User: The target is the minor tail protein from Caudoviricetes.

Target sequence: MNATTTSPAVTINALQVAATAFGWHAQSARFDSYYEETSYGFVRGAEKVVVIVNGSDVVTHYSWTDSASDSWTVAGENSDVPPSHLALVRLSQVD

Starting nanobody, numbered sequentially along its chain: QWQLVESGGGLVQAGGSLRLSCTASGFPVSRVIMGWYRQTAGNEREWVAFILPGGFTMYADSVKGRFTISRDNAKNTVYLQMNSLKPEDTAVYYCAALRPDGPKFYSYWGQGTPVTVSS

This is the structural model for those sequences.
């Protein structure tokens, strides 16, 4: 049986649009040919969000760091909320 | 206490329209991501739409052009206008609020409102 359909996820394009709208600067994307994955980084002040997108255009990893508060979190495919949605929430947080 | 209450579900013919409402208490809907998900029996919940702080909206490909998410800040309510409904839109629809808190993340869900689209 093909893989069970999971919730559709927010795409990397949607995350890039949100990042721009909320004042994040996109870093150069980095492709890892061994795992066939692309890493996208976004920075805003002391905060950095990284997402990893696999060859099927699925966000499989999310991380957030904040060097001002020495805080961080990560999530992968096993999280209750998809990593793409967690990234979106972080990118769209307002003060 | 953060709470979400959905309403507006029902039975509708294919091609018809329906508007779902989600009234929040305990927080302003304008300050967090609000969204709609749907679930059919035996499947995981499927993301449908988000409305972000500032009003920017996003949609799953399966509903783009047919569904519209909107927000009324004065009523602290989020809506999902569903047009051109298809039988495959039949599901229980859930309202959600997504909140970060430092390194932690919380999700809040309503109880769901069923939608049936008959052919």

Expert: All structures and binding effects discussed here are computed, not measured.

User: Should the p.Phe50Asn variant of the binder bind worse than the starting design?

Expert: Yes, it is predicted to bind far worse. The binder's Phe50, in CDR2, rests against the target's Val10, His85 and Leu88. With asparagine, the complex has no reliable predicted structure. A small polar amide is probably a poor replacement for a ring covering this largely nonpolar patch.

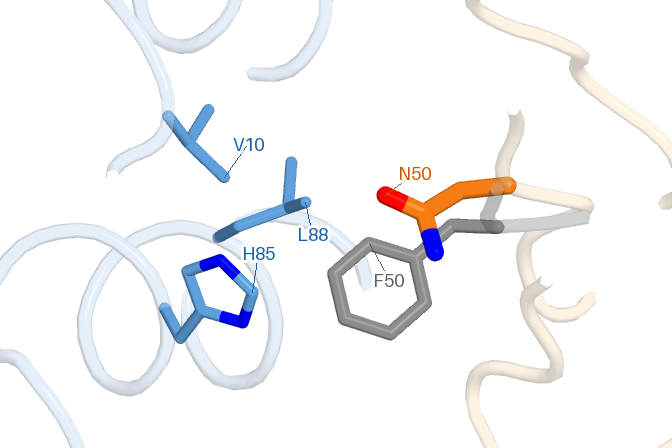
The p.Phe50Asn swap, with the old side chain in gray, the new one in orange and target residues Val10, His85 and Leu88 in blue. Here and below, any dashes link polar atoms that lie close in one sampled model; the text follows the consensus of the predictions, so the two can differ.

User: Does p.Phe50Thr do anything to binding?

Expert: Yes, it greatly weakens predicted binding. The binder again cannot be placed with confidence. Threonine has a methyl group, but is likely too short to span the target's Val10, His85 and Leu88 as phenylalanine does.

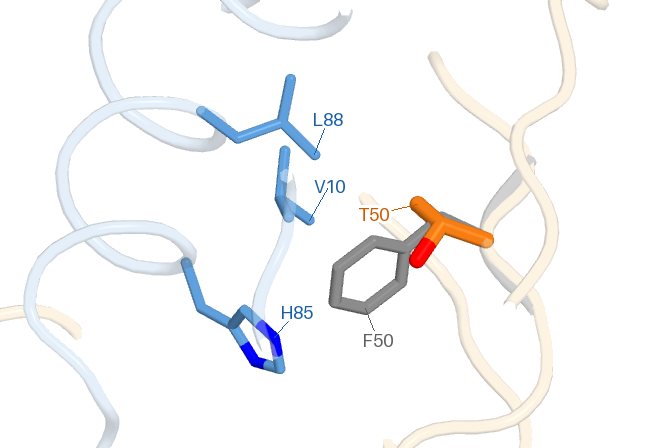
The p.Phe50Thr variant laid onto the earlier design's pose, beside target residues Val10, His85 and Leu88.

User: Does p.Pro53His make a better or a worse binder?

Expert: A far worse one, by prediction. Pro53 in the binder's CDR2 touches the target's Val94, while the histidine design yields no dependable contacts. Proline is compact and restricts the backbone, so a larger, more polar residue may disturb the loop's shape or fit.

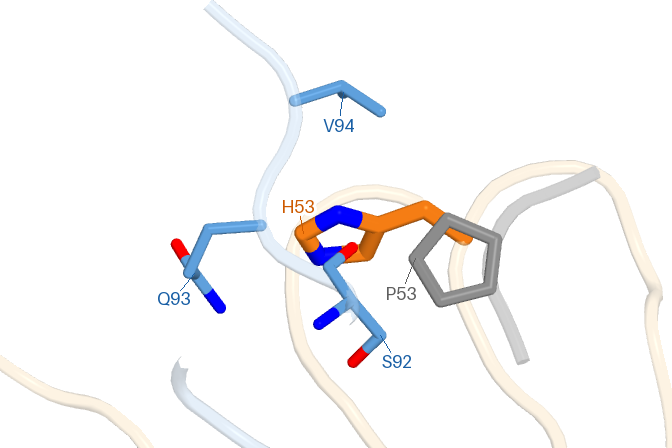
The p.Pro53His swap near target residues Ser92, Gln93 and Val94.

User: What would you expect from p.Leu52Val?

Expert: Expect much weaker binding. Leu52, also in the binder's CDR2, reaches the target's Phe22, Leu88 and Ser92. With valine, the binding arrangement is uncertain. Valine is still hydrophobic, but it is shorter and branches closer to the backbone, which suggests that reach and shape matter here.

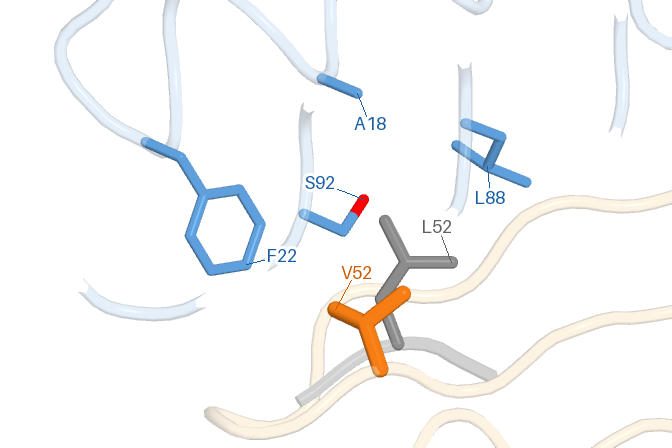
The p.Leu52Val swap with target residues Ala18, Phe22, Leu88 and Ser92.

User: Should p.Met58Leu bind worse than the starting design?

Expert: No, it is predicted to bind better, and it becomes the best design so far. Methionine at this CDR2 position contacts the target's Val10, Ala14 and Leu88, whereas leucine keeps only Ala14 and Leu88. The contacts alone do not explain the gain, though the less flexible leucine may settle more readily against these nonpolar residues.

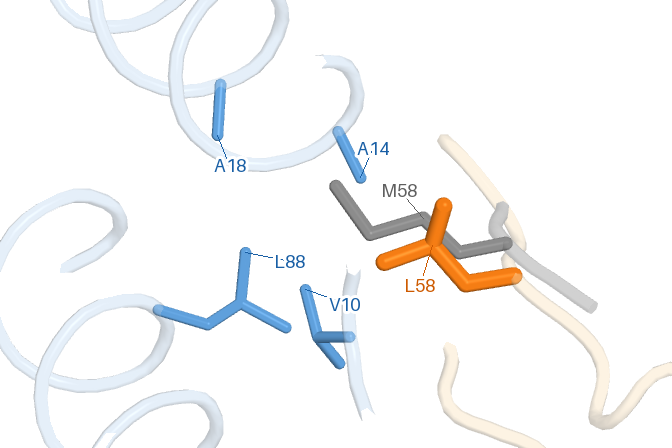
The p.Met58Leu swap with target residues Val10, Ala14, Ala18 and Leu88.

User: Does adding p.Phe105Tyr change binding at all?

Expert: Yes, computed binding is weaker than for the best design so far. The binder's Phe105, in CDR3, sits among the target's Val81, Leu86 and Val89. Tyrosine leaves no trustworthy model of the complex. Its hydroxyl may be costly to bury among side chains that cannot hydrogen-bond to it.

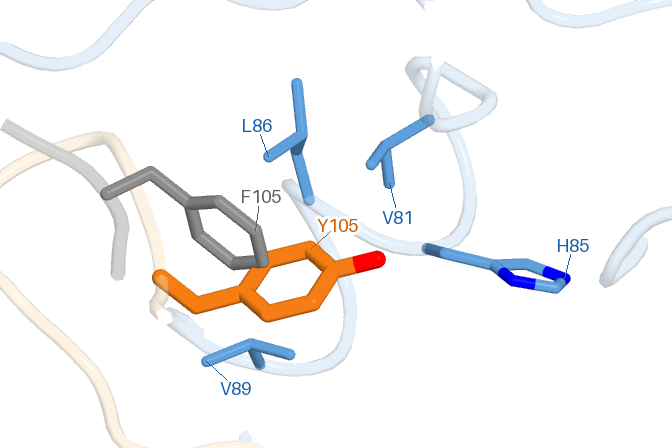
The p.Phe105Tyr swap with target residues Val81, His85, Leu86 and Val89.

User: Is the binder better or worse with p.Pro53Trp?

Expert: It is predicted to be far worse. In the best design so far, the proline lies against the target's Phe22 and Val94. With tryptophan, the binder's position is unresolved, possibly because the bulky ring system fits poorly where the small proline sits.

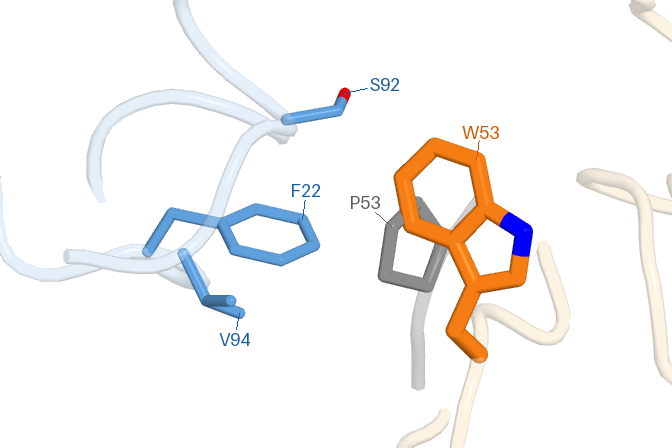
The p.Pro53Trp swap with target residues Phe22, Ser92 and Val94.

User: What should happen if p.Ile33Leu is applied?

Expert: Expect stronger binding, so this swap is carried forward with p.Met58Leu. Both side chains at this CDR1 position contact the target's Leu88 and Val89, so no new partner accounts for the result. The two are isomers, and moving the branch farther from the backbone may simply give a better fit against the target's helix.

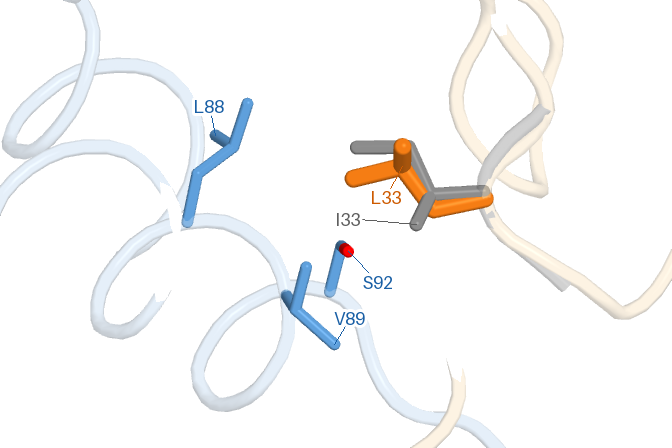
The p.Ile33Leu swap with target residues Leu88, Val89 and Ser92.

User: Should p.Arg99Tyr bind worse than the best design so far?

Expert: No, predicted binding is about the same, and the swap is not kept. Arginine at this CDR3 position only grazes the target's Val89, and tyrosine just brushes Val89 and Gln93. Hydrogen bonds appear elsewhere, from binder Arg31 to the backbone of target Asp95 and from the backbone of binder Pro100 to target Gln93, but bring no evident benefit.

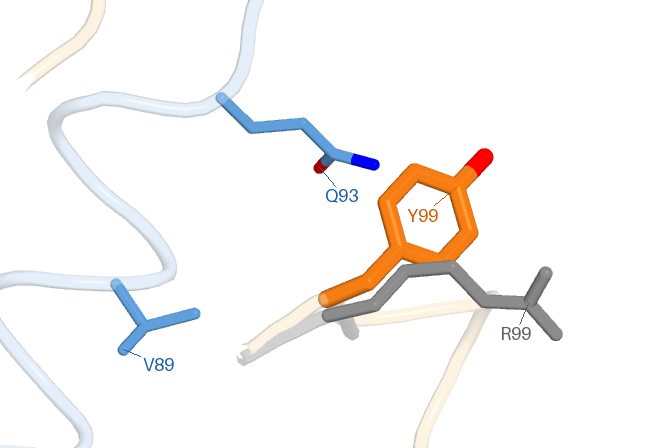
The p.Arg99Tyr swap with target residues Val89 and Gln93.

User: With Leu33 now in the binder, does p.Pro53Trp affect binding?

Expert: Yes, it weakens modelled binding sharply. This time tryptophan can be placed, and it meets the target's Phe22 and Val94, as proline does. Binder Phe56 picks up target Ala18 and binder Leu98 picks up target Val81, while binder Arg31 loses target Val94. These shifts suggest that the interface has to adjust to the large ring, at a cost.

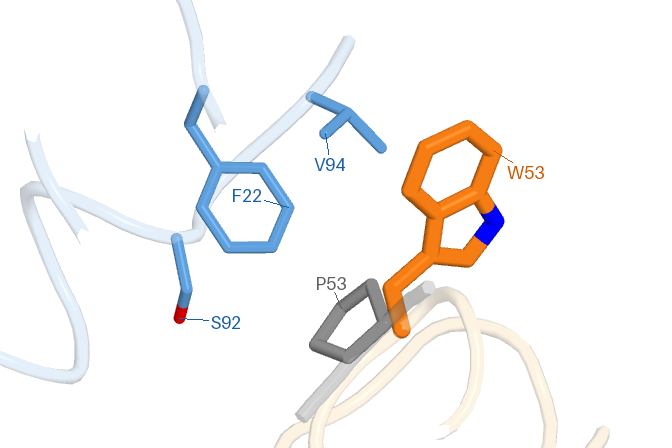
The p.Pro53Trp swap in the Leu33 binder, with target residues Phe22, Ser92 and Val94.

User: Does p.Leu58Ala give a better or a worse binder?

Expert: A much worse one, according to the prediction. Leucine covers the target's Ala14 and Leu88, and with alanine no convincing complex emerges. A lone methyl group probably leaves a gap that either leucine or methionine can fill.

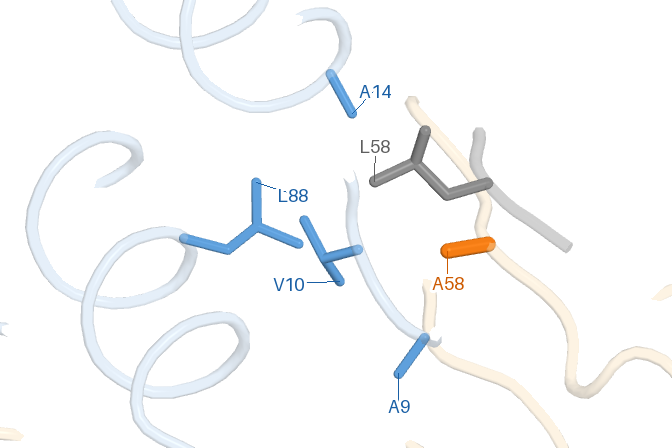
The p.Leu58Ala swap with target residues Ala9, Val10, Ala14 and Leu88.

User: What would you expect with p.Pro53Leu?

Expert: Expect weaker binding. Leucine retains proline's contacts with the target's Phe22 and Val94, but the binder's Arg31 again comes away from that valine. Being nonpolar seems insufficient here, and proline's small size or rigid backbone may be what counts.

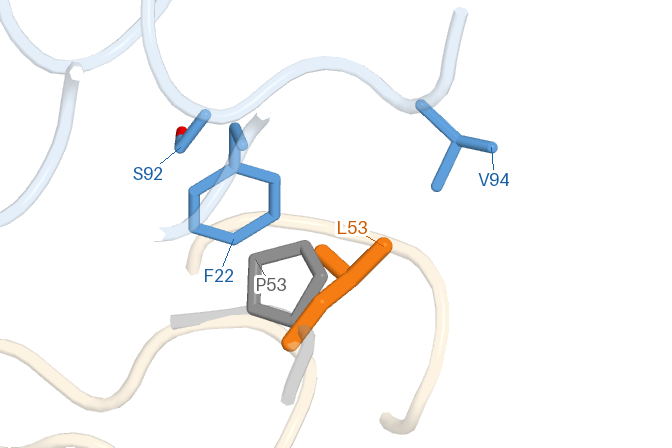
The p.Pro53Leu swap with target residues Phe22, Ser92 and Val94.

User: Should the p.Gly102Arg design bind worse than the best design so far?

Expert: Yes, it is predicted to bind worse. The backbone of Gly102, in the binder's CDR3, hydrogen-bonds to the target's Arg90. Arginine trades that bond for contact with the target's Trp64 and a salt bridge to its Asp66. Target Arg90 now bonds to the backbone of binder Asp101 and loses contact with binder Pro100. The new charge pair apparently does not repay the disturbance to the loop.

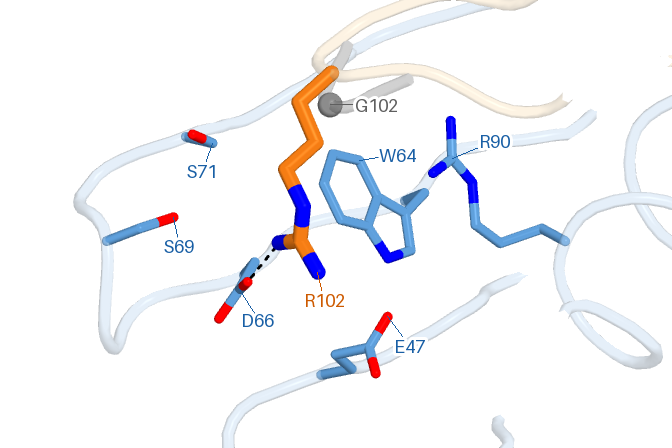
The p.Gly102Arg swap with target residues including Trp64, Asp66 and Arg90.

User: Does p.Pro100Leu have any effect on binding?

Expert: Yes, it strengthens predicted binding and joins the best design so far. Proline at this CDR3 position touches the target's Val89, Arg90 and Gln93. Leucine keeps Val89 and Arg90, and its backbone hydrogen-bonds to Gln93. The binder's Ser107 and Trp109 also gain hydrogen bonds to target Asp80, although binder Leu52 loses target Phe22 and binder Phe105 loses target Val89. Removing proline's backbone constraint may let CDR3 seat itself better.

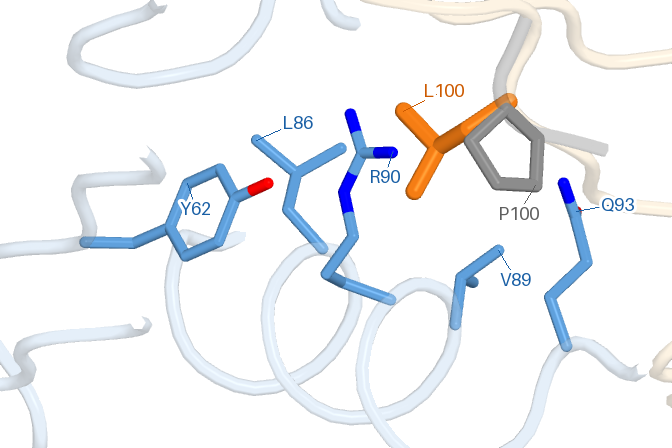
The p.Pro100Leu swap with target residues Tyr62, Leu86, Val89, Arg90 and Gln93.

User: Is p.Phe105Met a change for better or worse?

Expert: For worse, as computed. Phenylalanine now contacts the target's Ser79, Val81 and Leu86, and methionine keeps only Val81 and Leu86. The hydrogen bonds from binder Ser107 and Trp109 to target Asp80 disappear, as does the packing of binder Tyr37 against target His85. A flexible chain may support this region less well than a flat, nonpolar ring.

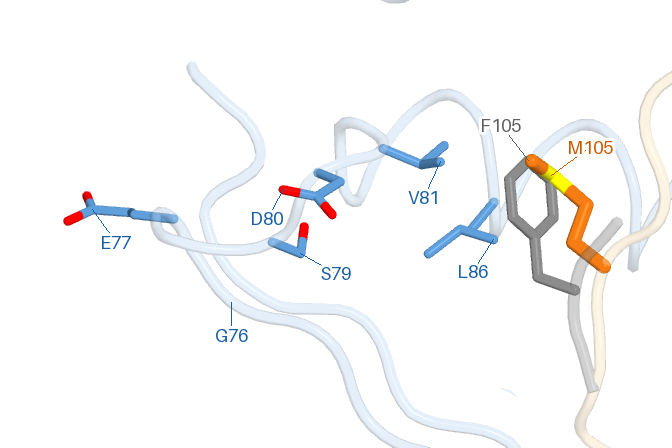
The p.Phe105Met swap with target residues including Ser79, Asp80, Val81 and Leu86.

User: What is the expectation for p.Gly102Ile?

Expert: Expect weaker binding. Isoleucine reaches the target's Trp64 but gives up glycine's backbone hydrogen bond to target Arg90. Binder Leu52 regains target Phe22, while binder Leu100 loses target Val89 and binder Pro103 loses target Trp64. Since both a charged and a nonpolar replacement fare worse, the loop probably depends on glycine's small size or backbone freedom.

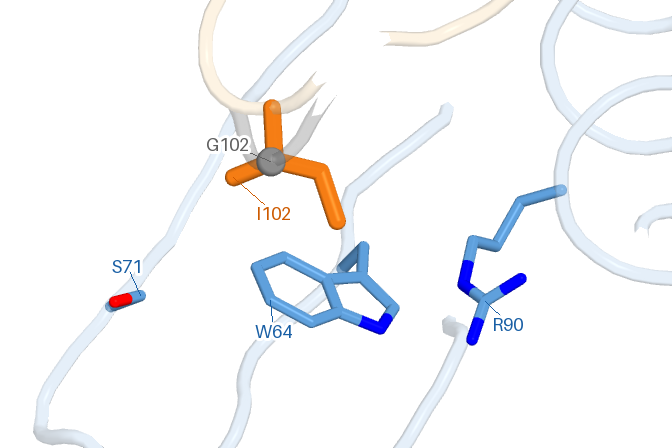
The p.Gly102Ile swap with target residues Trp64, Ser71 and Arg90.

User: Should p.Leu58Phe bind worse than the best design so far?

Expert: No, it is predicted to bind about equally well, so leucine stays. Phenylalanine keeps the contacts with the target's Ala14 and Leu88 and adds Val17. The site appears to need a sizeable hydrophobic side chain, with room for a ring but no reward for the extra bulk.

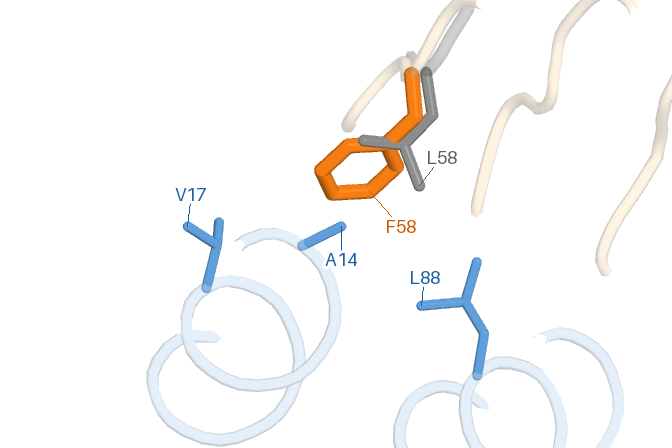
The p.Leu58Phe swap with target residues Ala14, Val17 and Leu88.

User: Does p.Pro53Phe do anything to binding?

Expert: Yes, it weakens predicted binding. Proline here contacts the target's Phe22, Ser92 and Val94. Phenylalanine drops Ser92 and keeps the others, while binder Leu52 regains target Phe22. As with histidine, tryptophan and leucine, the likely problem is added bulk or the loss of proline's hold on the loop.

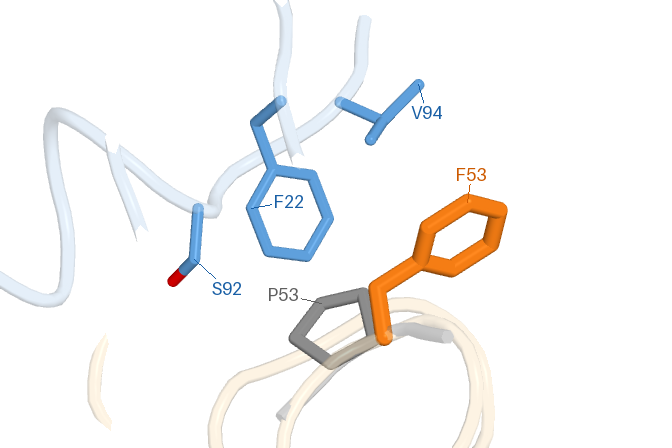
The p.Pro53Phe swap with target residues Phe22, Ser92 and Val94.

User: Does p.Leu100Tyr turn this into a better or a worse binder?

Expert: A better one, by prediction, and the swap is kept. Tyrosine preserves leucine's contacts with the target's Val89 and Arg90 and the backbone hydrogen bond to Gln93. It also lies against the target's Tyr62 and Leu86, hydrogen-bonding to Tyr62 and to the backbone of Leu86. Elsewhere, binder Phe105 regains target Val89, while binder Pro53 loses target Ser92 and binder Pro103 loses target Trp64. The gain plausibly comes from a ring that fills more space and a hydroxyl that finds polar partners.

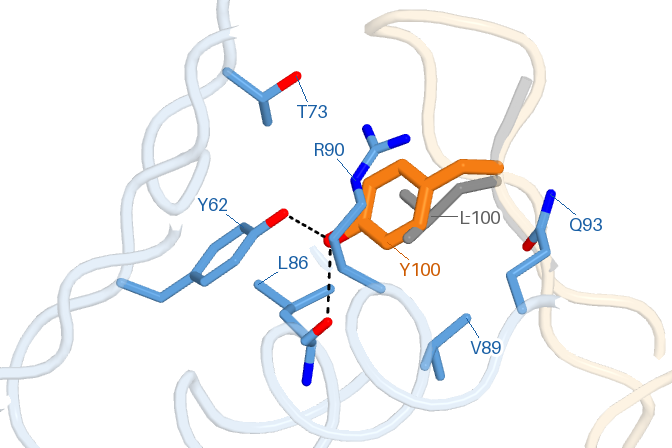
The p.Leu100Tyr swap with target residues Tyr62, Thr73, Leu86, Val89, Arg90 and Gln93.

User: Which design ranks highest overall?

Expert: The one carrying p.Ile33Leu + p.Met58Leu + p.Pro100Tyr. It is predicted to bind far better than the starting design, and its interface is modelled with confidence.

Its sequence: QWQLVESGGGLVQAGGSLRLSCTASGFPVSRVLMGWYRQTAGNEREWVAFILPGGFTLYADSVKGRFTISRDNAKNTVYLQMNSLKPEDTAVYYCAALRYDGPKFYSYWGQGTPVTVSS

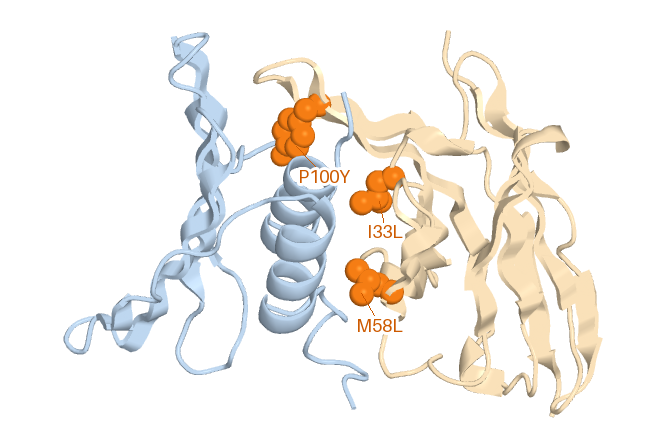
The whole final complex, with the target in pale blue, the binder in pale orange and the side chains changed by p.Ile33Leu + p.Met58Leu + p.Pro100Tyr as orange spheres.

User: What does this target want from a binder?

Expert: The predictions favor well-fitted hydrophobic cover over the target's helical stretch from His85 to Ser92 and the neighboring Val10, Ala14 and Phe22. On the binder, that means leucine at 33 and 52, phenylalanine at 50, proline at 53, and leucine or phenylalanine at 58. The binder's framework residues Tyr37 and Trp47 also meet target His85, and its Ser107 and Trp109 hydrogen-bond to target Asp80, though no swap tests these positions directly.

In the binder's CDR3, the predictions favor tyrosine at 100, where it can both pack and hydrogen-bond, glycine at 102, whose backbone engages target Arg90, and phenylalanine at 105, among the target's Val81, Leu86 and Val89.

They argue against small or polar residues at binder position 50, shorter side chains at 52 and 58, larger ones at 53 and 102, and a hydroxyl or flexible chain at 105. Added contacts alone do not ensure better predicted binding, as tyrosine at 99 and arginine at 102 show. The favored side chains are those that appear to suit both the local surface and the shape of their loop.